The target was the SpoOB alpha-helical domain-containing protein from Bacillota.

Target sequence: MEKHEVCEEIVTLLKKQRHDFVNHLQVIHAMLQMGRGEKALLYIEELAKDPGLVSDAIKAYEEQCGCLHKG

Starting minibinder: MSEEEEEEELLRARERGVDRALIRIILKRLLRLFIRENSQVIQRIFKHGDPDEDIKKEILEIAEDIVDEIVDIFGVVDPEIVEDLRKIVEEFFS

This is the structural model for those sequences.
């Protein structure tokens, strides 16, 4: 089924997004280890303001699929 | 209490427990951020993609893997924090 294969490709993209997110976790952990909790919180707030830091791959995949909701 | 005494108390608590309270807030926010950033794609699969059980299981495993990565990277040993994170995932998929 085409829906199943689209679902599998989206799962692959989610795994890539997980990898990118893990990189952010490592940066934040390093900031906390250095006692820079305020900078870690600011980093998190910047991630929240700019979803492109996390979701760029998902956004590009949505455009590639052509099956996604319209903004 | 003077500001210097407060700083000493905070430094001691950071090594013993204050970092854990701050970490709890941070880790929950990070998990919610990941879920929010990916929620459109996940909800589309469940609502429009008609995923089979293997696909549903893989998506749930990705979210649970994020919890595992948070626990591993931050060295979380507090079971209350782990349960908070698991509950956030459970609420999203419920």
């Amino acid at each position: 089924m085409e829906k199943h294969e689209v679902c599998e490709e989206i799962v692959t993209l989610l795994k890539k997004q997980r990898h990118d997110f893990v990189n952010h976790l490592q940066v934040i952990h390093a900031m906390l280890q250095m006692g820079r909790g305020e900078k870690a919180l600011l980093y998190i707030e910047e991630l929240a303001k700019d979803p492109g830091l996390v979701s760029d791959a998902i956004k590009a995949y949505e455009e590639q699929c052509g099956c996604l909701h319209k903004g | 209490m003077s500001e210097e005494e407060e700083e000493e108390e905070l430094l001691r608590a950071r090594e013993r427990g204050v970092d854990r309270a701050l970490i709890r807030i941070i880790l929950k926010r990070l998990l919610r951020l990941f879920i929010r950033e990916n929620s459109q794609v996940i909800q589309r699969i469940f609502k429009h993609g008609d995923p089979d059980e293997d696909i549903k299981k893989e998506i749930l495993e990705i979210a649970e893997d994020i919890v595992d990565e948070i626990v591993d990277i931050f060295g979380v040993v507090d079971p209350e924090i782990v349960e908070d994170l698991r509950k956030i995932v459970e609420e999203f998929f419920s």

All structures and binding changes here were computed from predicted interfaces, not measured.

## Design 1

The binder received proline in place of Leu30, lysine in place of Glu69 and tyrosine in place of Ile70. Leu30 had nestled among the target's Phe21, Leu25, Ile28 and Ile44, while Glu69 met its Val22 and Ile70 its Leu25. The design scored far below the starting incumbent. No reliable pose emerged, plausibly because proline disrupts helices.

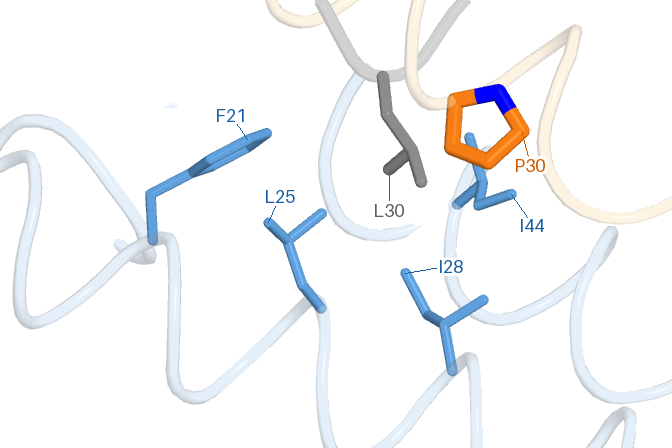
Pro30 overlaid on the earlier pose near target Phe21, Leu25, Ile28 and Ile44, with old side chains gray, new orange and target residues blue. Dashes in these pictures mark polar contacts in a single prediction; the discussion ignores those that don't recur across predictions.

## Design 2

Tyrosine in place of Ile45 came with glutamine in place of Glu58. Ile45 had touched target Ile10; Glu58 had touched Val11 and salt-bridged Lys15. The pair was predicted to be damaging. Tyr45 met target Cys7 instead, and neutral Gln58 lost the bridge; either change might have mattered.

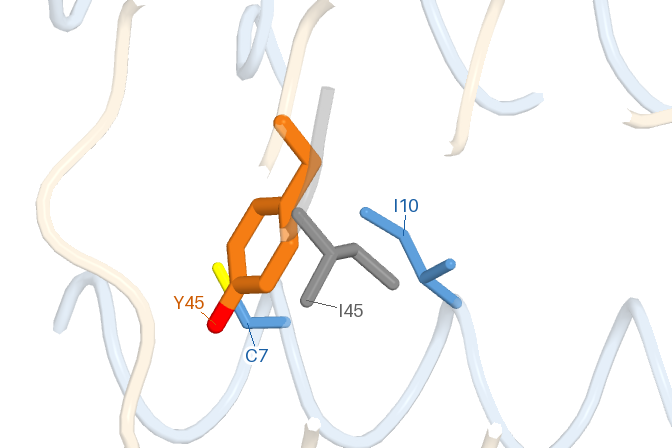
Tyrosine in place of Ile45, near target Cys7 and Ile10.

## Design 3

Next came lysine in place of Val41, tryptophan in place of Ile42 and aspartate in place of His48. Val41 had contacted target Ile58 and Glu62, Ile42 target Leu14, and His48 nothing consistently. These swaps were predicted to destabilize the complex severely. Docking became uncertain, perhaps from charge and bulk at formerly greasy positions.

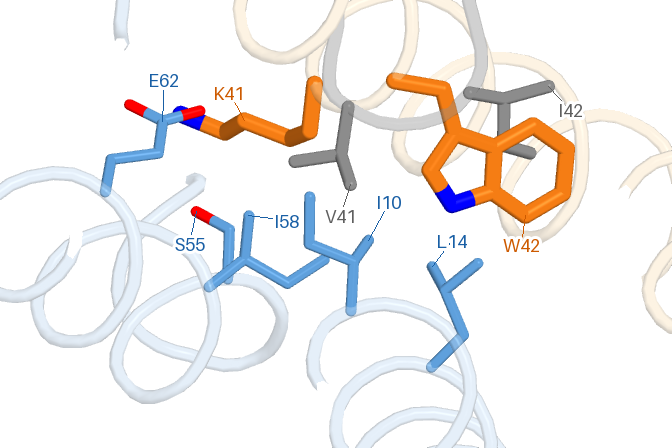
Lys41 and Trp42 overlaid on the earlier pose, near target Leu14, Ile58 and Glu62.

## Design 4

This design carried leucine in place of Ile23, which grazed target Leu32; isoleucine in place of Glu58, partner of target Lys15; and lysine in place of Ile73, which lay against target Leu25, Gln26 and His29. It was far inferior by the score. With no dependable pose, lost charge pairing and disturbed packing were only suspects.

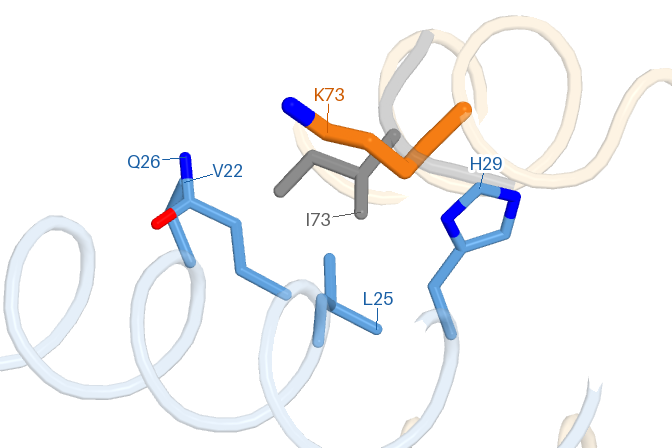
Lysine in place of Ile73, near target Leu25, Gln26 and His29.

## Design 5

Glutamine in place of Arg36 accompanied leucine in place of Ile59. The arginine had hydrogen-bonded to target Ala48's backbone, and the isoleucine had touched target Val11. The result scored below the incumbent. Leu59 kept its contact but the shorter Gln36 did not, suggesting reach mattered.

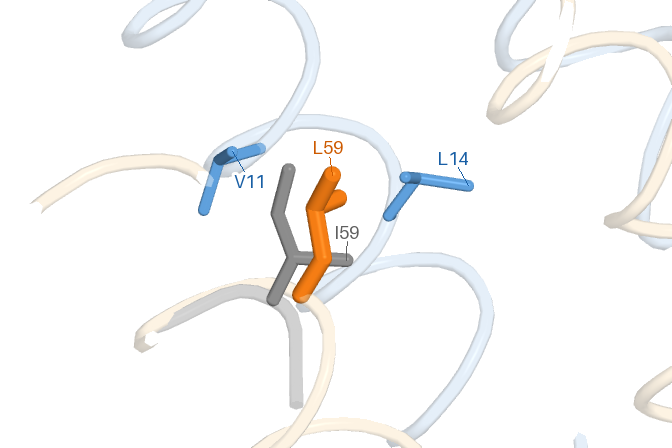
Leucine in place of Ile59, near target Val11 and Leu14.

## Design 6

The swaps were lysine in place of Arg29, asparagine in place of Leu33 and glutamate in place of the noncontacting Gln40. Arg29 had touched target Ile44 and paired with Glu45; Leu33 had covered target Leu47 and Ala48. Together they were predicted to be damaging. The salt bridge vanished, and polar Asn33 only brushed the target, probably leaving nonpolar surface uncovered.

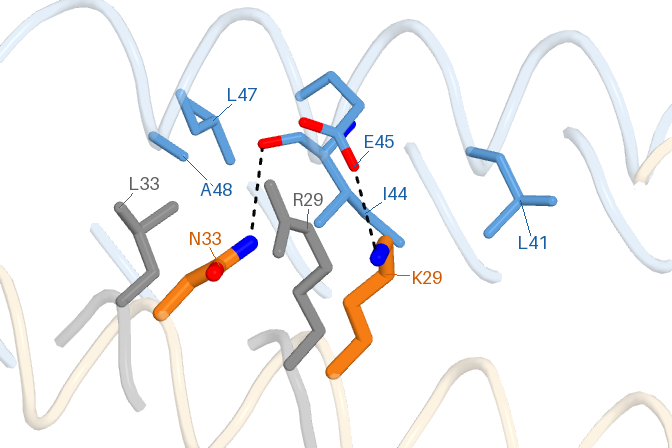
Asn33 and Lys29, near target Ile44, Glu45, Leu47 and Ala48.

## Design 7

Valine went in place of Leu22, which skimmed target Leu41, and methionine in place of Glu69, beside target Val22. This design was inferior by the score. Met69 added target Arg18, but the binder's Val22 lost touch and packing elsewhere thinned, possibly outweighing that gain.

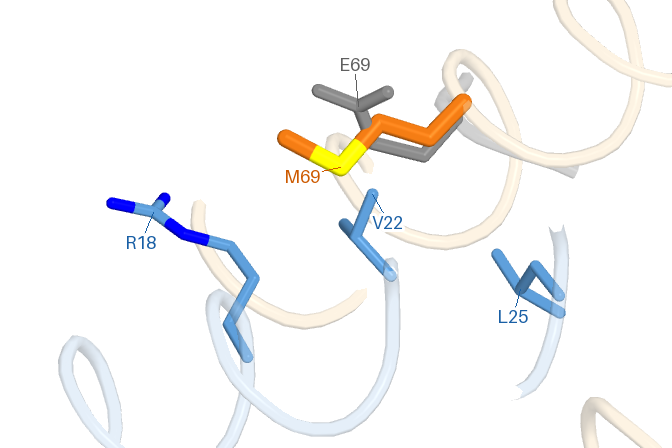
Methionine in place of Glu69, near target Arg18 and Val22.

## Design 8

Phenylalanine in place of Leu30 joined glycine in place of Asp52 and leucine in place of Ile70. Leu30 had occupied the hydrophobic patch around target Phe21, Asp52 had hydrogen-bonded to target His4, and Ile70 had met target Leu25. The predicted damage was severe. No convincing pose remained; the ring may have crowded the patch.

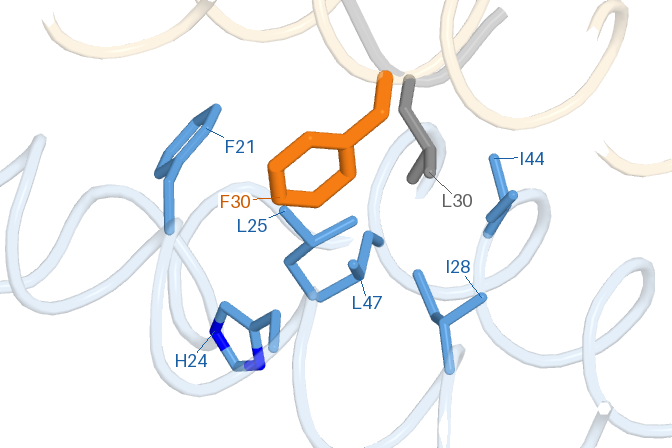
Phenylalanine in place of Leu30, near target Phe21, Leu25, Ile28 and Ile44.

## Design 9

The binder took phenylalanine in place of both Leu33, beside target Leu47 and Ala48, and Ile73, beside target Leu25, Gln26 and His29. It scored far below the incumbent. Its placement was unresolved, perhaps because one or both rings were too large.

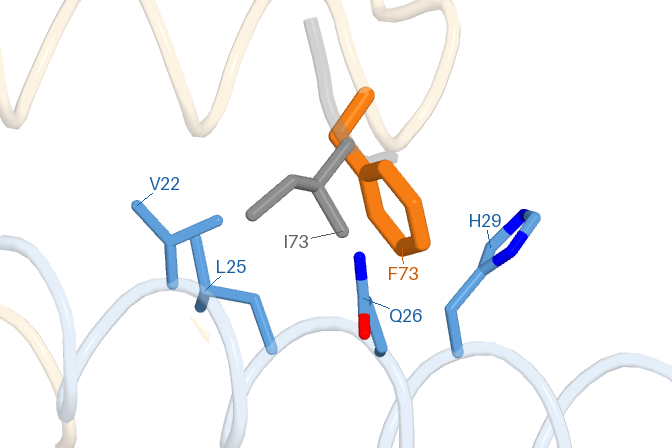
Phenylalanine in place of Ile73, near target Leu25, Gln26 and His29.

## Design 10

Leucine in place of the noncontacting Gln40 came with tyrosine in place of Ile42 and threonine in place of Ile73. The isoleucines had met target Leu14 and the Leu25–His29 stretch, respectively. The swaps were predicted to destabilize the complex. Tyr42 lost contact, and Thr73 kept its neighbors without the backbone hydrogen bond to target His29, both plausible costs.

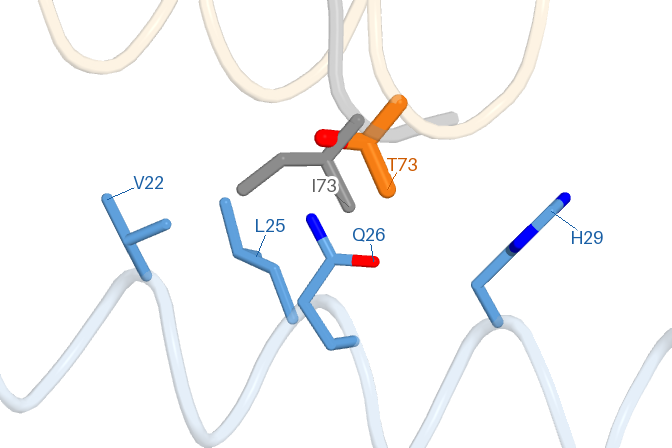
Threonine in place of Ile73, near target Leu25, Gln26 and His29.

## Design 11

Phenylalanine in place of Leu33 returned, with methionine in place of Gln40 and asparagine in place of Asp65. Leu33 had covered target Leu47 and Ala48, Gln40 nothing, and Asp65 had salt-bridged target Arg18. The design scored below the incumbent. Neutral Asn65 lost the bridge, a likely penalty. Phe33 preserved its contacts, so it alone probably did not explain design 9.

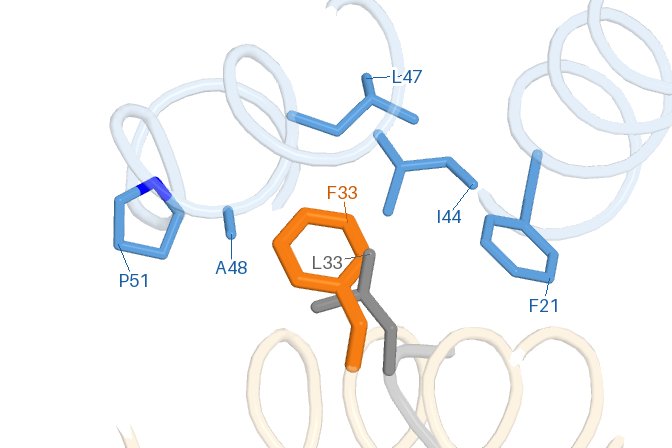
Phenylalanine in place of Leu33, near target Leu47 and Ala48.

## Design 12

This design had lysine in place of Leu30, isoleucine in place of Glu37 and glutamate in place of Ile45. The originals had touched the target's Phe21 patch, its Pro51 and Val54, and its Ile10, respectively. The combination was predicted to be highly damaging. It found no trustworthy pose, perhaps because two charges faced hydrophobic surfaces.

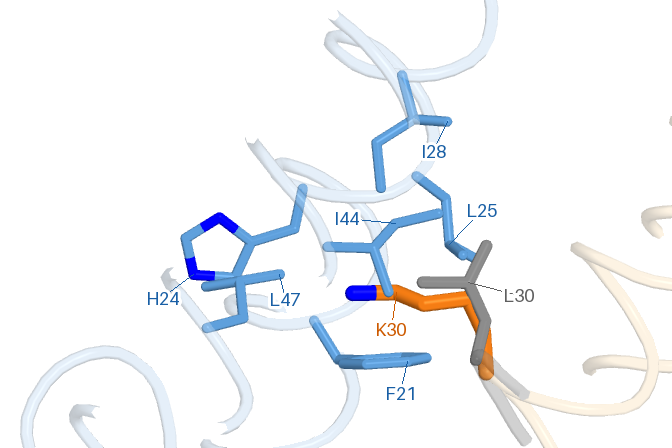
Lys30 overlaid on the earlier pose, near target Phe21, Leu25, Ile28 and Ile44.

## Design 13

Methionine in place of Leu33 accompanied arginine in place of Glu37. Leu33 had rested on target Leu47 and Ala48, Glu37 on target Pro51 and Val54. The design scored above the incumbent and replaced it. Flexible Met33 retained both contacts, while Arg37 hydrogen-bonded to target Leu47's backbone, a possible source of the gain.

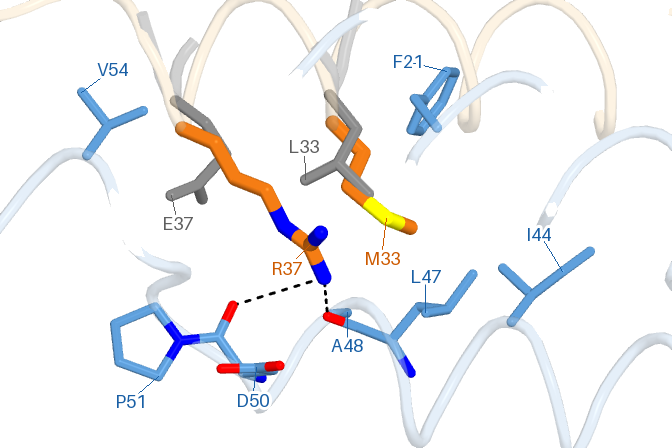
Arg37 and Met33, near target Leu47, Ala48, Pro51 and Val54.

## Design 14

Alanine went in place of Val41, valine in place of Ile42 and proline in place of Asp52. In the incumbent these had contacted the target's Ile10, Val54 and Ile58; its Leu14; and its His4. The design was inferior by the score. Ala41 and Pro52 lost contact and Val42 scarcely reached, suggesting an underfilled interface.

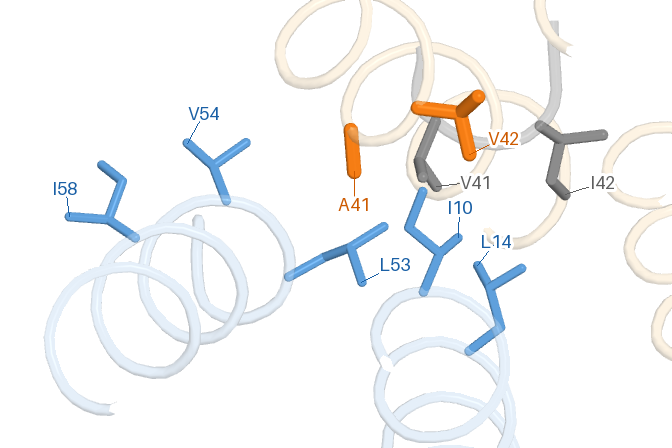
Ala41 and Val42, near target Ile10, Leu14, Val54 and Ile58.

## Design 15

The swaps were leucine in place of Ile55, arginine in place of Glu58 and phenylalanine in place of Ile66. Ile55 had touched target His4, Cys7, Glu8 and Val11; Glu58 had paired with target Lys15; Ile66 had met target Arg18 and Phe21. Predicted to stabilize the complex, they gave a new incumbent.

The pose shifted, and Leu55 kept only target Cys7. Arg58 bridged to target Glu8 despite nearby Lys15's like charge, and Phe66 added target Val22. Either addition might have helped.

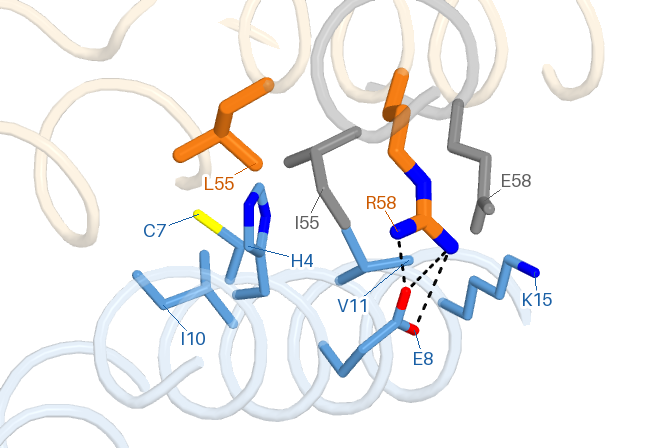
Leu55 and Arg58, near target Cys7, Glu8, Val11 and Lys15.

## Design 16

Leucine in place of Ala13 and alanine in place of Arg16, both noncontacting, joined isoleucine in place of Phe46, which touched target Ile10. The design scored far below the incumbent. Ile46 lost that contact, though this hardly explained so large a drop.

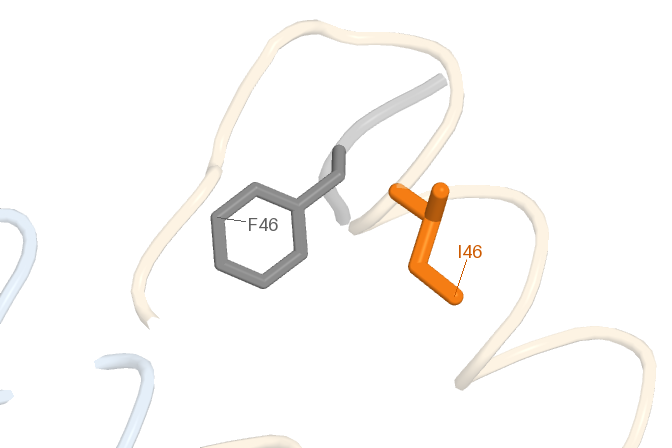
Isoleucine in place of Phe46, with the old binder overlaid on the new pose and no target residue close enough to draw.

## Design 17

A binder loop received glutamine in place of Asp50 and serine in place of Asp52, neither then in steady contact. The swaps were predicted to be tolerated, scoring about level, and the incumbent stayed. Both new residues also remained off the target, which probably explained the indifference.

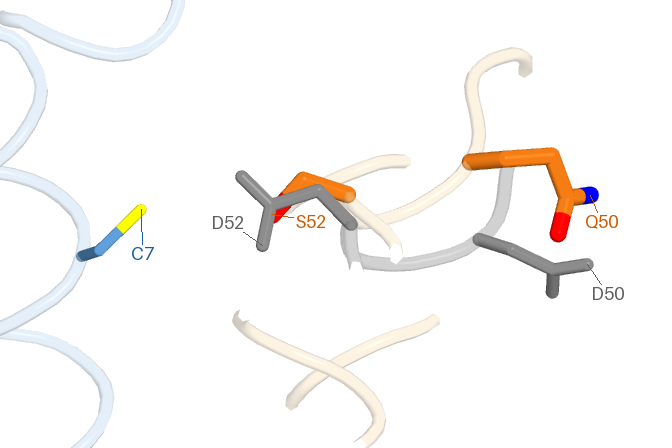
Ser52 and Gln50, with target Cys7.

## Design 18

Lysine went in place of Arg37, and tryptophan in place of both Arg58 and Phe66. Arg37 had hydrogen-bonded to the backbone of target Leu47 and Asp50, Arg58 had paired with target Glu8, and Phe66 had covered target Arg18, Phe21 and Val22. This was far inferior by the score. The pose became uncertain, possibly through lost polar bonds and excess bulk.

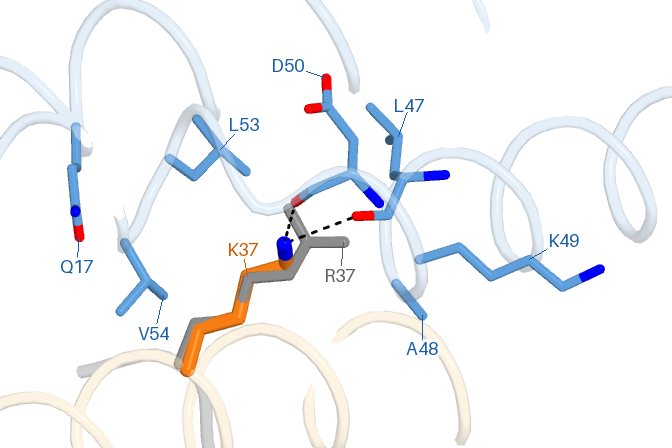
Lysine in place of Arg37, near target Gln17, Leu47 and Asp50.

## Design 19

Serine in place of Asn38 came with isoleucine in place of Val41 and glutamate in place of the noncontacting Asp84. Asn38 had touched target Leu14 and hydrogen-bonded to Gln17; Val41 had met target Leu14, Val54 and Ala57. The set was predicted to be advantageous and was kept. Ser38 preserved both interactions, Ile41 traded target Ala57 for Leu13, and binder Phe34 gained a backbone hydrogen bond to target Gln17, suggesting a closer fit.

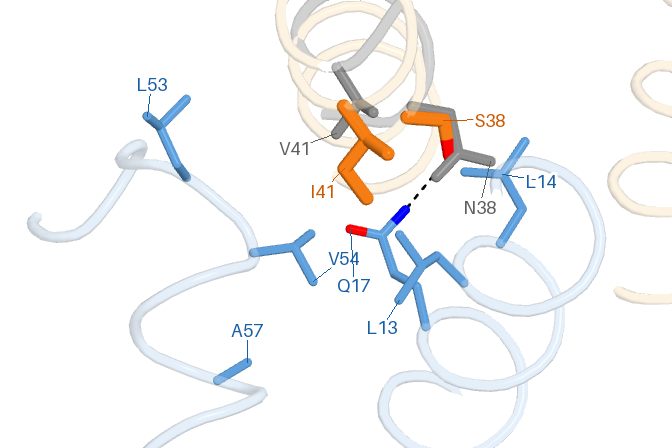
Ile41 and Ser38, near target Leu13, Leu14, Gln17 and Val54.

## What the predictions favored

Design 19, carrying the swaps from designs 13 and 15 too, was best overall and scored far above the start.

Final sequence: MSEEEEEEELLRARERGVDRALIRIILKRLLRMFIRRSSQIIQRIFKHGDPDEDLKKRILEIAEDFVDEIVDIFGVVDPEIVEELRKIVEEFFS

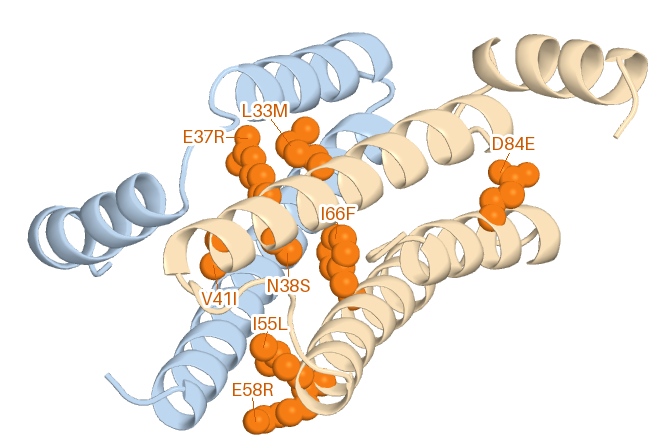
The final complex, with the target pale blue, the binder pale orange and changed side chains as orange spheres.

The predictions favored broad hydrophobic coverage. Binder Leu22, Ile26, Leu30, Met33, Phe34, Phe66, Ile70, Ile73 and Phe74 covered the target face spanning Phe21, Leu25, Leu32 and Leu47. Binder Ile41, Ile42, Ile45, Phe46 and Ile62 covered the stretch from target Ile10 to Leu14.

Polar groups were favored where they had partners: binder Arg37 with the target backbone at Leu47 and Asp50, Ser38 with target Gln17, Arg58 with target Glu8, and Asp65 with target Arg18.

Because swaps always came in groups, individual effects remained inferences. Still, the predictions argued against proline, charge or a ring at binder position 30, replacing Ile42 or Ile73, shrinking position 41, and neutralizing Asp65.